# Residue replacements in a minibinder against a bacterial high-potential iron-sulfur protein

Target, high-potential iron-sulfur protein: MKTASSSKRTLLKTLLLMLPAALFGQRLSAQERLSEEDQMAKILLYVHDAKEVDISNSAASRYQSSQDCSNCLLFQNSGDEEWAPCSIFQNKLVNKNGWCSAWVLKS

Starting binder: QEEFYIEAFEALVNAGGSKEEIMEAMRGILYNMIEYMEEEVEKASKGEPEEEKEELKKEFEKEIKKLEELHEKLMKEYLKSQ

Co-folded model of the target and the binder:
């Protein structure tokens, strides 16, 4: 039997914790677009286009077609930019037509 | 995991979300994190002997319990400060 149990546990913790460390040379400025493959994007079910939200996923049960980043509290759009920083993703750029499960209506 | 949860809470508070919106969002984030961990445990246990699957499941349950306790503590303290 392969004793991979501790390696798999380490991999799991690495997947949840170590991605930011791999980018430790990054500055706080929001120069990168968030990837849909980013670990945090996967956790929050982020998509660049809200029409592509997987409504069969119970974690996306809050989704409503009126919701996207353009009307989200965390979207830091100062104008009509298609891509703007999102606070929950460490100011990486998200698409204004995107969505994630942390969506909250901008007041 | 706990760091992400706390950072998400701070982002919502700093952005000026209402108490109800923040609590709802944090419950959703907790749910998503648990779902993600469940999926990762299933992938990691695929093809493993039953004893290894049980060991991984126990590690996962410990992490979930820590996250749920953090959620309860943080929301309780937040409500008291409002």
């Amino acid at each position: 039997m392969k004793t991979a149990s501790s390696s798999k546990r380490t991999l799991l913790k690495t997947l949840l914790l170590m991605l930011p460390a791999a980018l430790f040379g990054q500055r706080l400025s929001a120069q990168e677009r968030l990837s849909e493959e980013d670990q945090m994007a996967k956790i929050l079910l982020y998509v660049h286009d809200a029409k592509e939200v997987d409504i069969s996923n119970s974690a996306a049960s809050r989704y409503q077609s009126s919701q996207d980043c353009s009307n989200c509290l965390l979207f830091q759009n100062s104008g009509d930019e298609e891509w703007a920083p999102c606070s929950i993703f460490q100011n990486k750029l998200v698409n204004k037509n995107g969505w994630c499960s942390a969506w909250v209506l901008k007041s | 995991q706990e760091e992400f949860y706390i950072e998400a809470f701070e982002a919502l508070v700093n952005a000026g979300g209402s108490k109800e919106e923040i609590m709802e969002a944090m419950r959703g984030i907790l749910y998503n994190m648990i779902e993600y961990m469940e999926e990762e445990v299933e992938k990691a246990s695929k093809g493993e002997p039953e004893e290894e699957k049980e060991e991984l499941k126990k590690e996962f349950e410990k992490e979930i319990k820590k996250l749920e306790e953090l959620h309860e503590k943080l929301m309780k303290e937040y409500l008291k400060s409002q």

All structures and changes in binding described here are computational predictions, unconfirmed by measurement.

## Design 1: Ala11Gly + Glu48Leu + Glu52Val

Compared with the starting binder, Ala11Gly + Glu48Leu + Glu52Val shows a large predicted loss of affinity. In the binder's first helix, Ala11 rests on target Ser87, which glycine only grazes. Leu48, in a loop, cannot keep the glutamate's salt bridge to target Lys8, and Val52 loses a marginal contact. The binder also shifts on the target. The lost methyl group and the lost charge are both plausible causes.

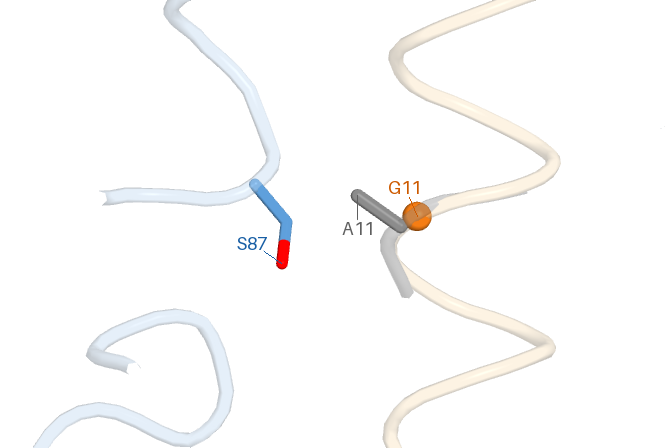
Ala11Gly near target Ser87, with the old binder laid onto the new pose, the old side chain gray, the new one orange and target residues blue. In every panel, a dashed line is a polar contact in that particular model; the text counts only contacts that most of the models share.

## Design 2: Ala8Leu + Tyr31Phe + Ala44Glu

With Ala8Leu + Tyr31Phe + Ala44Glu, the modelled complex seems far more loosely bound, and its geometry is uncertain. In the starting binder, Ala8 lies against target Ile88, Tyr31 hydrogen-bonds to target Ser58, and Ala44 grazes target Lys8. Leucine may crowd Ile88, and phenylalanine lacks the hydrogen-bonding hydroxyl, but the effects cannot be separated.

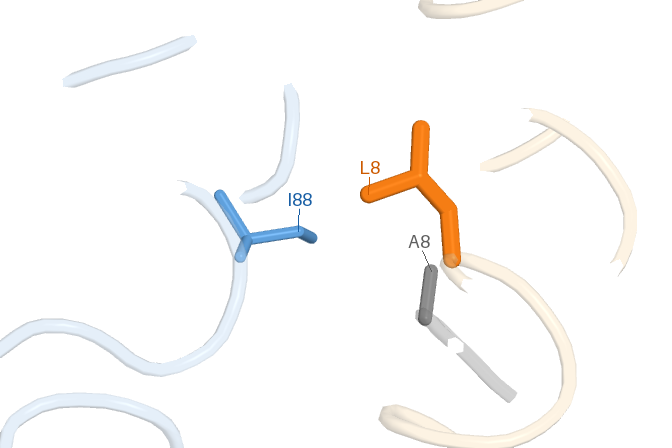
Ala8Leu beside target Ile88.

## Design 3: Ala15Met + Tyr31Met

The Ala15Met + Tyr31Met variant is predicted to engage the target less strongly than the starting binder. Met15 extends the alanine's contact with target Leu73 to Leu74. In the second helix, however, Met31 gives up the tyrosine's hydrogen bond to target Ser58 and its packing on Ser58 and Ala59. That loss may outweigh the added contacts here and elsewhere.

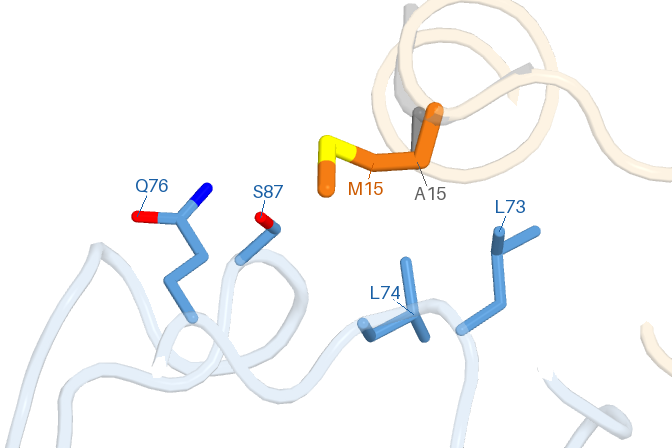
Ala15Met with target Leu73, Leu74, Gln76 and Ser87.

## Design 4: Gln1Val + Glu21Trp + Ala25Trp

Relative to the starting binder, Gln1Val + Glu21Trp + Ala25Trp brings a large computed drop in affinity, and the binder cannot be placed reliably. Originally, its Gln1 touches target Leu16, Glu21 lies on target Val104, and Ala25 skims target Arg62 and Val104. Two tryptophans one helical turn apart may be too bulky for this surface.

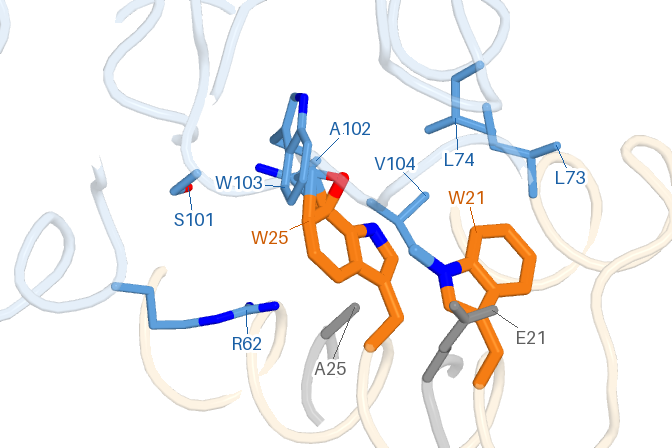
Glu21Trp and Ala25Trp near target Arg62, Ala102, Trp103 and Val104.

## Design 5: Leu12Ile + Met37Ile

With Leu12Ile + Met37Ile, the predicted complex seems looser than the starting one. Binder Leu12 spans target Leu74 and Val104, whereas isoleucine keeps only Leu74. Ile37 loses the methionine's contact with target Leu16. Both new side chains are hydrophobic, but branching next to the backbone may limit their reach.

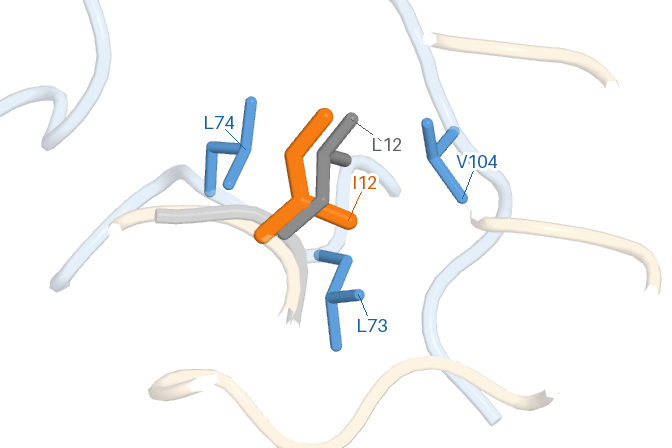
Leu12Ile with target Leu73, Leu74 and Val104.

## Design 6: Glu52Val + Leu56Gln

The Glu52Val + Leu56Gln variant is expected to bind about as strongly as the starting binder, which remains the best design so far. Both positions are in the third helix. Binder Glu52 only brushes target Ser5, and neither Leu56 nor the new residues make a lasting contact. This suggests that Glu52Val is not the main problem in design 1.

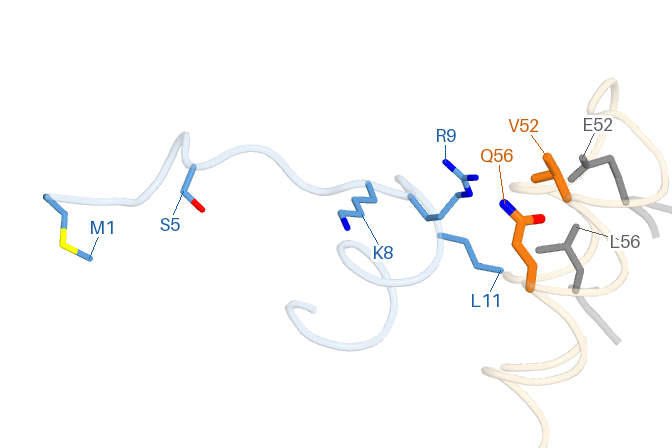
Glu52Val and Leu56Gln near target Ser5, Lys8, Arg9 and Leu11.

## Design 7: Glu7Tyr + Ala11Trp

Against the starting binder, Glu7Tyr + Ala11Trp shows a large predicted loss of affinity, with no dependable model of the complex. Binder Glu7 originally hydrogen-bonds to target Gln90, and Ala11 sits against target Ser87. Two large rings could keep the first helix from settling on this loop.

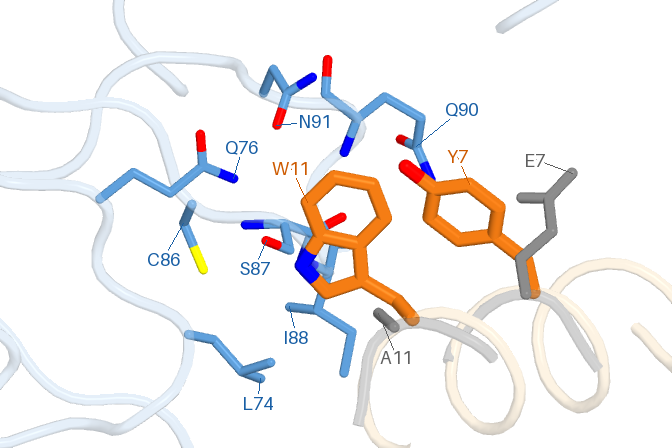
Glu7Tyr and Ala11Trp, laid onto the earlier design's pose, near target Ser87, Ile88 and Gln90.

## Design 8: Gln1Met + Gly17Ala

With Gln1Met + Gly17Ala, the modelled complex seems more tightly bound than the starting one. Binder Met1 keeps the contact with target Leu16, adds a main-chain hydrogen bond to it, and reaches target Ile43. Ala17, like the glycine, only skims target Leu73. Binder Phe4 and Tyr36 gain contacts with target Met18 and Lys42, respectively, while Leu12 leaves target Val104. Methionine's nonpolar chain plausibly suits this hydrophobic surface, although Ala17 may also contribute. Both replacements are carried forward.

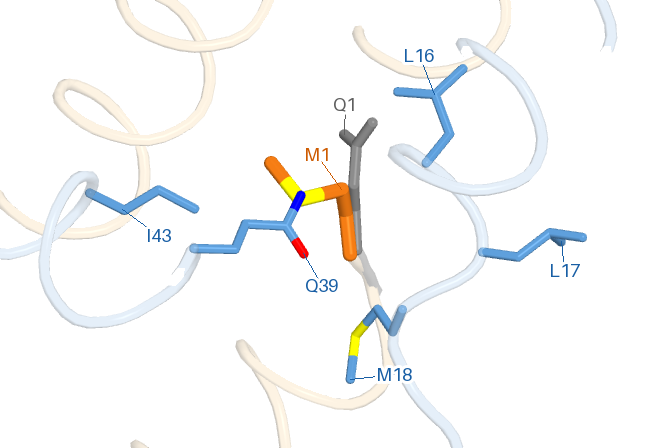
Gln1Met with target Leu16, Met18 and Ile43.

## Design 9: Leu12Ala + Tyr36Trp

The Leu12Ala + Tyr36Trp variant is predicted to engage the target far less strongly than design 8, and its placement is doubtful. Binder Leu12 previously covers target Leu74, while Tyr36 fits among target Leu15, Gln39, Lys42 and Ile43. Alanine may be too short for the first site, or tryptophan too wide for the second.

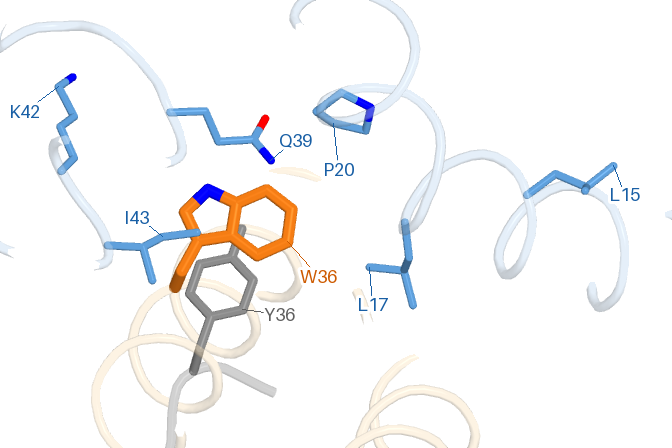
Tyr36Trp with target Leu15, Gln39, Lys42 and Ile43.

## Design 10: Gly28Gln

In comparison to design 8, the binder carrying Gly28Gln shows a predicted gain in affinity. Gly28, in the second helix, makes no lasting contact. Glutamine hydrogen-bonds to the backbone of target Ala59 and lies against Arg62, while binder Tyr31 gains packing on target Ser58. A long, neutral amide apparently bridges a gap to this polar loop, and it also favors a helix more than glycine does. Gln28 is retained.

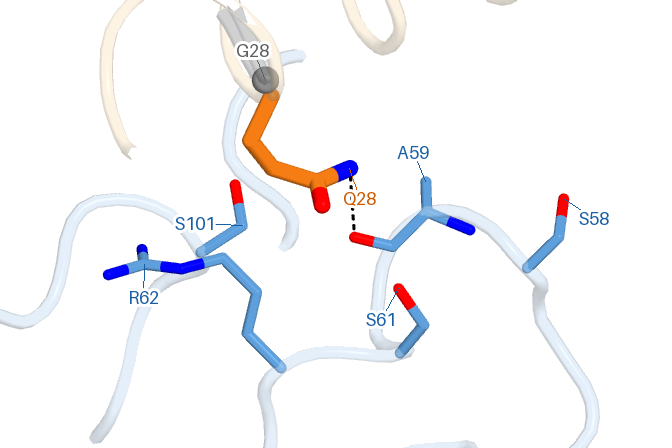
Gly28Gln with target Ser58, Ala59, Ser61 and Arg62.

## Design 11: Phe4Met + Glu7Gln + Ala25Val

With Phe4Met + Glu7Gln + Ala25Val, the computed complex seems tighter than that of design 10. Binder Phe4 contacts target Met18, Met40 and Leu44, whereas the flexible Met4 settles on Gln39, Met40 and Ile43. Gln7 preserves the hydrogen bond to target Gln90 without a charge. Val25 reaches target Ala102, a contact that binder Ile29 gives up. Binder Ala11 and Met33 also gain packing on target Ile88 and Ile43, respectively. A closer nonpolar fit may explain the result, though no replacement can be credited alone. All three are kept, making this the best design so far.

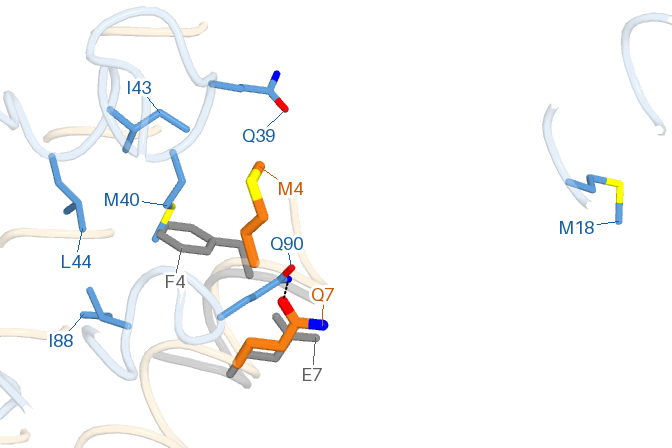
Phe4Met and Glu7Gln with target Gln39, Met40, Ile43 and Gln90.

## Design 12: Ala11Ile + Glu24Asp

The Ala11Ile + Glu24Asp variant is expected to bind about as strongly as design 11 and is not adopted. Binder Ile11 touches target Ser87 and Ile88, as alanine does, and Asp24 keeps the salt bridge to target Arg62. Binder Asn32 gains a hydrogen bond to target Ala59, while Gln7 loses its bond to target Gln90. Position 11 thus appears to tolerate moderate bulk without benefiting from it.

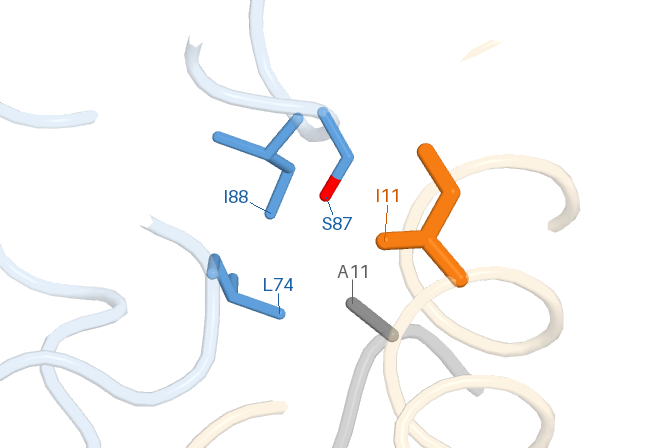
Ala11Ile with target Leu74, Ser87 and Ile88.

## Design 13: Tyr36Phe

Compared with the best design so far, Tyr36Phe shows essentially no change in predicted affinity, and tyrosine stays. Phenylalanine loses the hydrogen bond to target Gln39 but still lies against Gln39, Lys42 and Ile43. The ring therefore seems to matter more than its hydroxyl on this target helix.

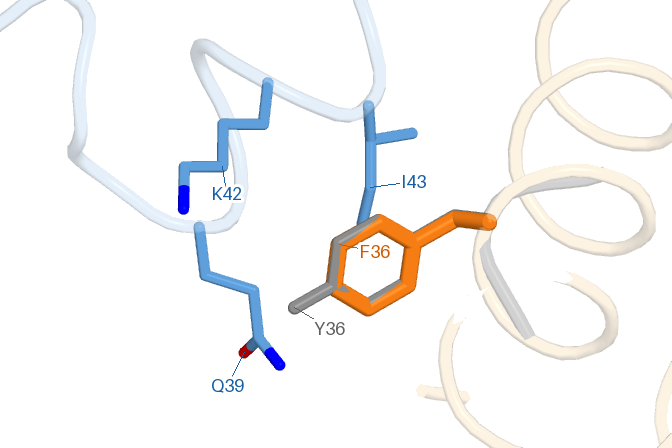
Tyr36Phe with target Gln39, Lys42 and Ile43.

## Design 14: Tyr31Arg + Asn32Ala

With Tyr31Arg + Asn32Ala, the modelled complex seems more loosely bound than that of design 11. Binder Arg31 trades the tyrosine's contacts with target Ser58 and Ala59 for a hydrogen bond to Ser61. Ala32 still touches target Ile43 but loses the asparagine's hydrogen bonds to the Ile43 backbone and Ser101. A new bond from binder Glu35 to target Ser58 apparently cannot make up for these losses.

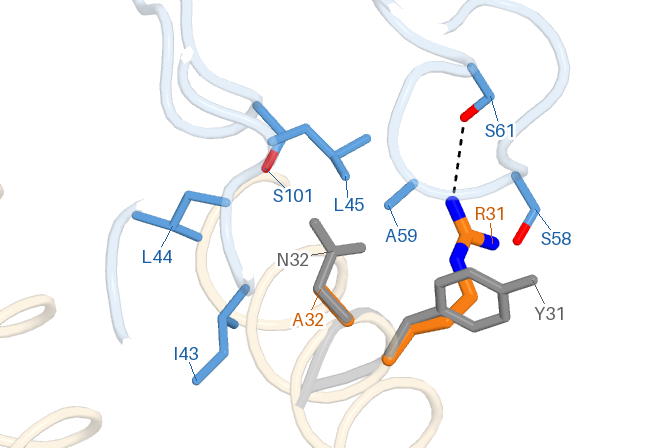
Tyr31Arg and Asn32Ala with target Ile43, Ser58, Ala59, Ser61 and Ser101.

## Design 15: Glu21Gln

The Glu21Gln variant is predicted to engage the target about as strongly as design 11 and is set aside. Binder Gln21 stays on target Val104 and adds a hydrogen bond to the Leu105 backbone. The third helix also gains contacts, including a salt bridge from binder Glu52 to target Arg9. These additions do not account for the unchanged outcome, but the charge at position 21 appears dispensable.

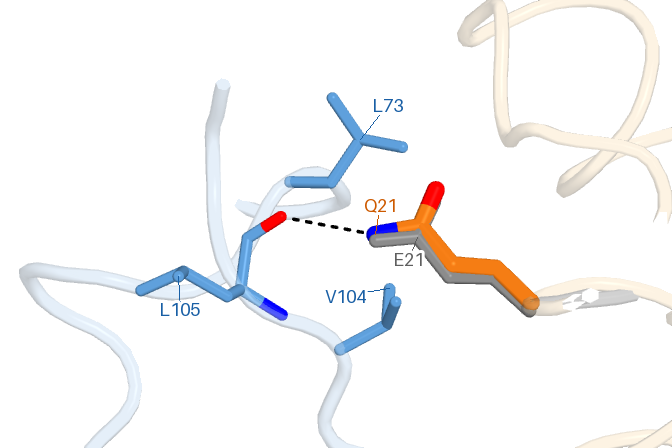
Glu21Gln near target Leu73, Val104 and Leu105, with the old binder laid onto the new pose.

## Design 16: Glu24Arg

Relative to design 11, the binder carrying Glu24Arg shows about the same computed affinity, and glutamate stays. Arg24 still lies against target Arg62, but the salt bridge gives way to two neighboring positive charges. Binder Gln28, Tyr31 and Tyr36 also lose some contacts. The contacts would suggest a penalty, so the salt bridge may contribute little, as is common for ion pairs exposed to water.

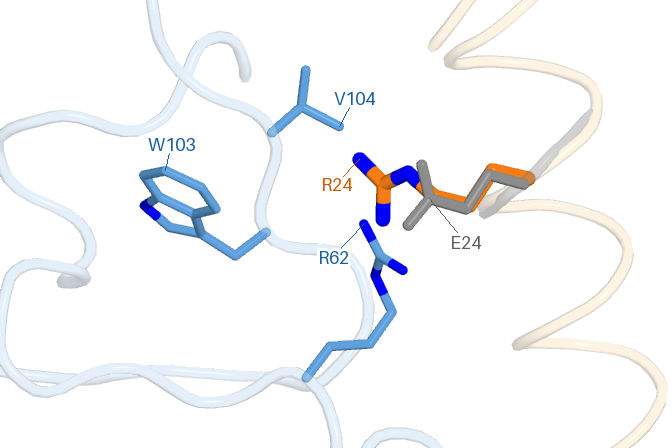
Glu24Arg with target Arg62, Trp103 and Val104.

## Design 17: Leu12Glu + Glu21Met

With Leu12Glu + Glu21Met, the predicted complex seems about as tightly bound as that of design 11, and neither replacement is kept. Binder Glu12 maintains the contact with target Leu74, Met21 maintains that with target Val104, and binder Ala15 now also touches Leu74. The methylene groups of glutamate may supply enough nonpolar surface at either position, although opposing effects could also cancel.

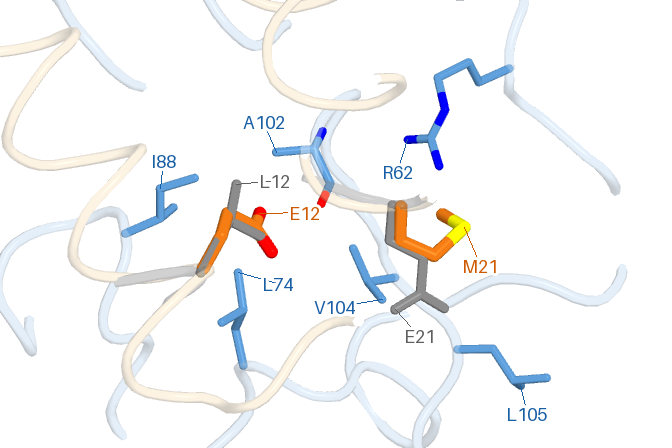
Leu12Glu and Glu21Met with target Leu74, Val104 and Leu105.

## Design 18: Gln28Phe

The Gln28Phe variant is expected to engage the target less strongly than the best design so far. Phenylalanine still lies against target Arg62 but cannot hydrogen-bond to the Ala59 backbone. Binder Tyr36 also loses its bond to target Gln39, which design 13 suggests is minor. The benefit of Gln28 therefore probably depends on its amide.

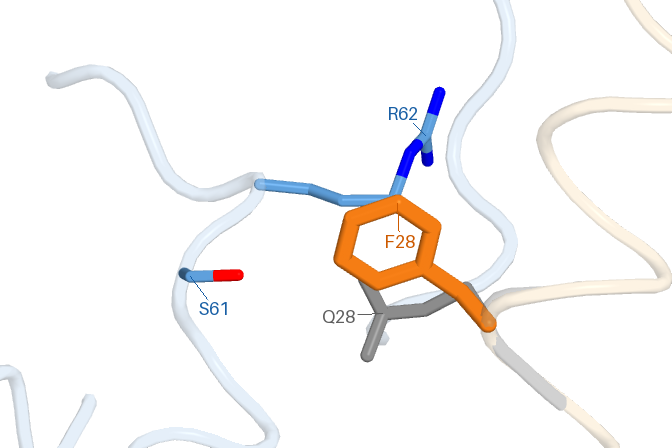
Gln28Phe near target Ser61 and Arg62, with the old binder laid onto the new pose.

## Design 19: Leu12Ile + Gln28Asp

In comparison to design 11, Leu12Ile + Gln28Asp shows a predicted loss of affinity. Binder Ile12 only grazes target Leu74 and Val104. Asp28 forms a salt bridge with target Arg62 but cannot donate a hydrogen bond to the Ala59 backbone, and binder Tyr31 loses its hold on target Ser58 and Ala59. Either replacement could be responsible.

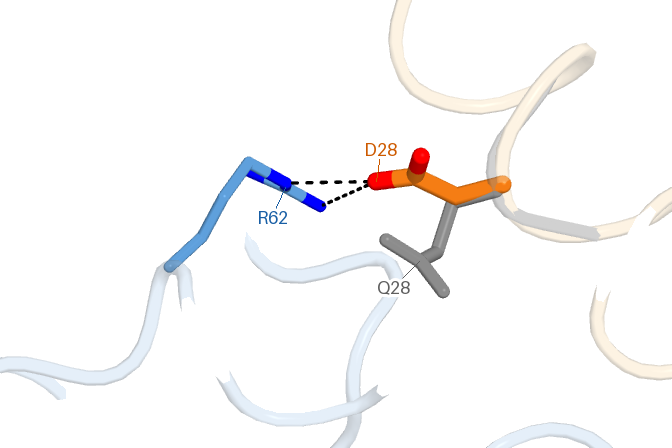
Gln28Asp beside target Arg62, with the old binder laid onto the new pose.

## Final design

Design 11 is the best overall and carries Gln1Met + Phe4Met + Glu7Gln + Gly17Ala + Ala25Val + Gly28Gln. It is predicted to bind far better than the starting binder, with a confidently modelled interface.

Final binder: MEEMYIQAFEALVNAGASKEEIMEVMRQILYNMIEYMEEEVEKASKGEPEEEKEELKKEFEKEIKKLEELHEKLMKEYLKSQ

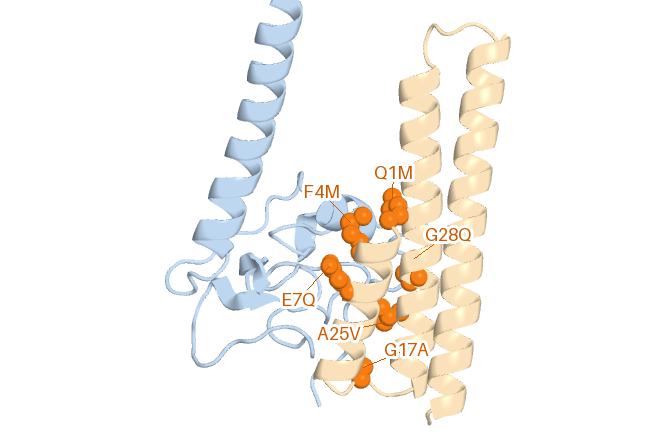
The whole final complex, with the target pale blue, the binder pale orange and side chains that differ from the start as orange spheres.

## What the predictions favor

The binder's first two helices carry the interface. Against the target helix bearing Gln39, Met40, Ile43 and Leu44, the predictions favor nonpolar side chains: binder Met1, Met4, Ile29 and Met33, with tyrosine or phenylalanine at position 36.

At the target's Ser58 to Arg62 loop, they favor well-placed hydrogen bonds. Binder Gln28 has the clearest support, since it improves predicted binding on its own. Tyr31 and Asn32, which bonds to target Ile43 and Ser101, are worth preserving. Every design that replaces either fares worse, though always alongside another change. Salt bridges to target Arg62 bring no evident advantage.

Elsewhere, the favored binder has alanine at positions 8, 11 and 15 against target Ser87, Ile88 and Leu73, Gln7 bonded to target Gln90, and Val25 on target Ala102. Position 12 accepts leucine or glutamate against target Leu74, while positions 21 and 24 tolerate changes in charge.

The predictions argue against phenylalanine at binder position 28. Less conclusively, because the changes come in combination, they disfavor aspartate there, glycine at 11, isoleucine or alanine at 12, leucine at 8, and tryptophan at 11, 21, 25 or 36.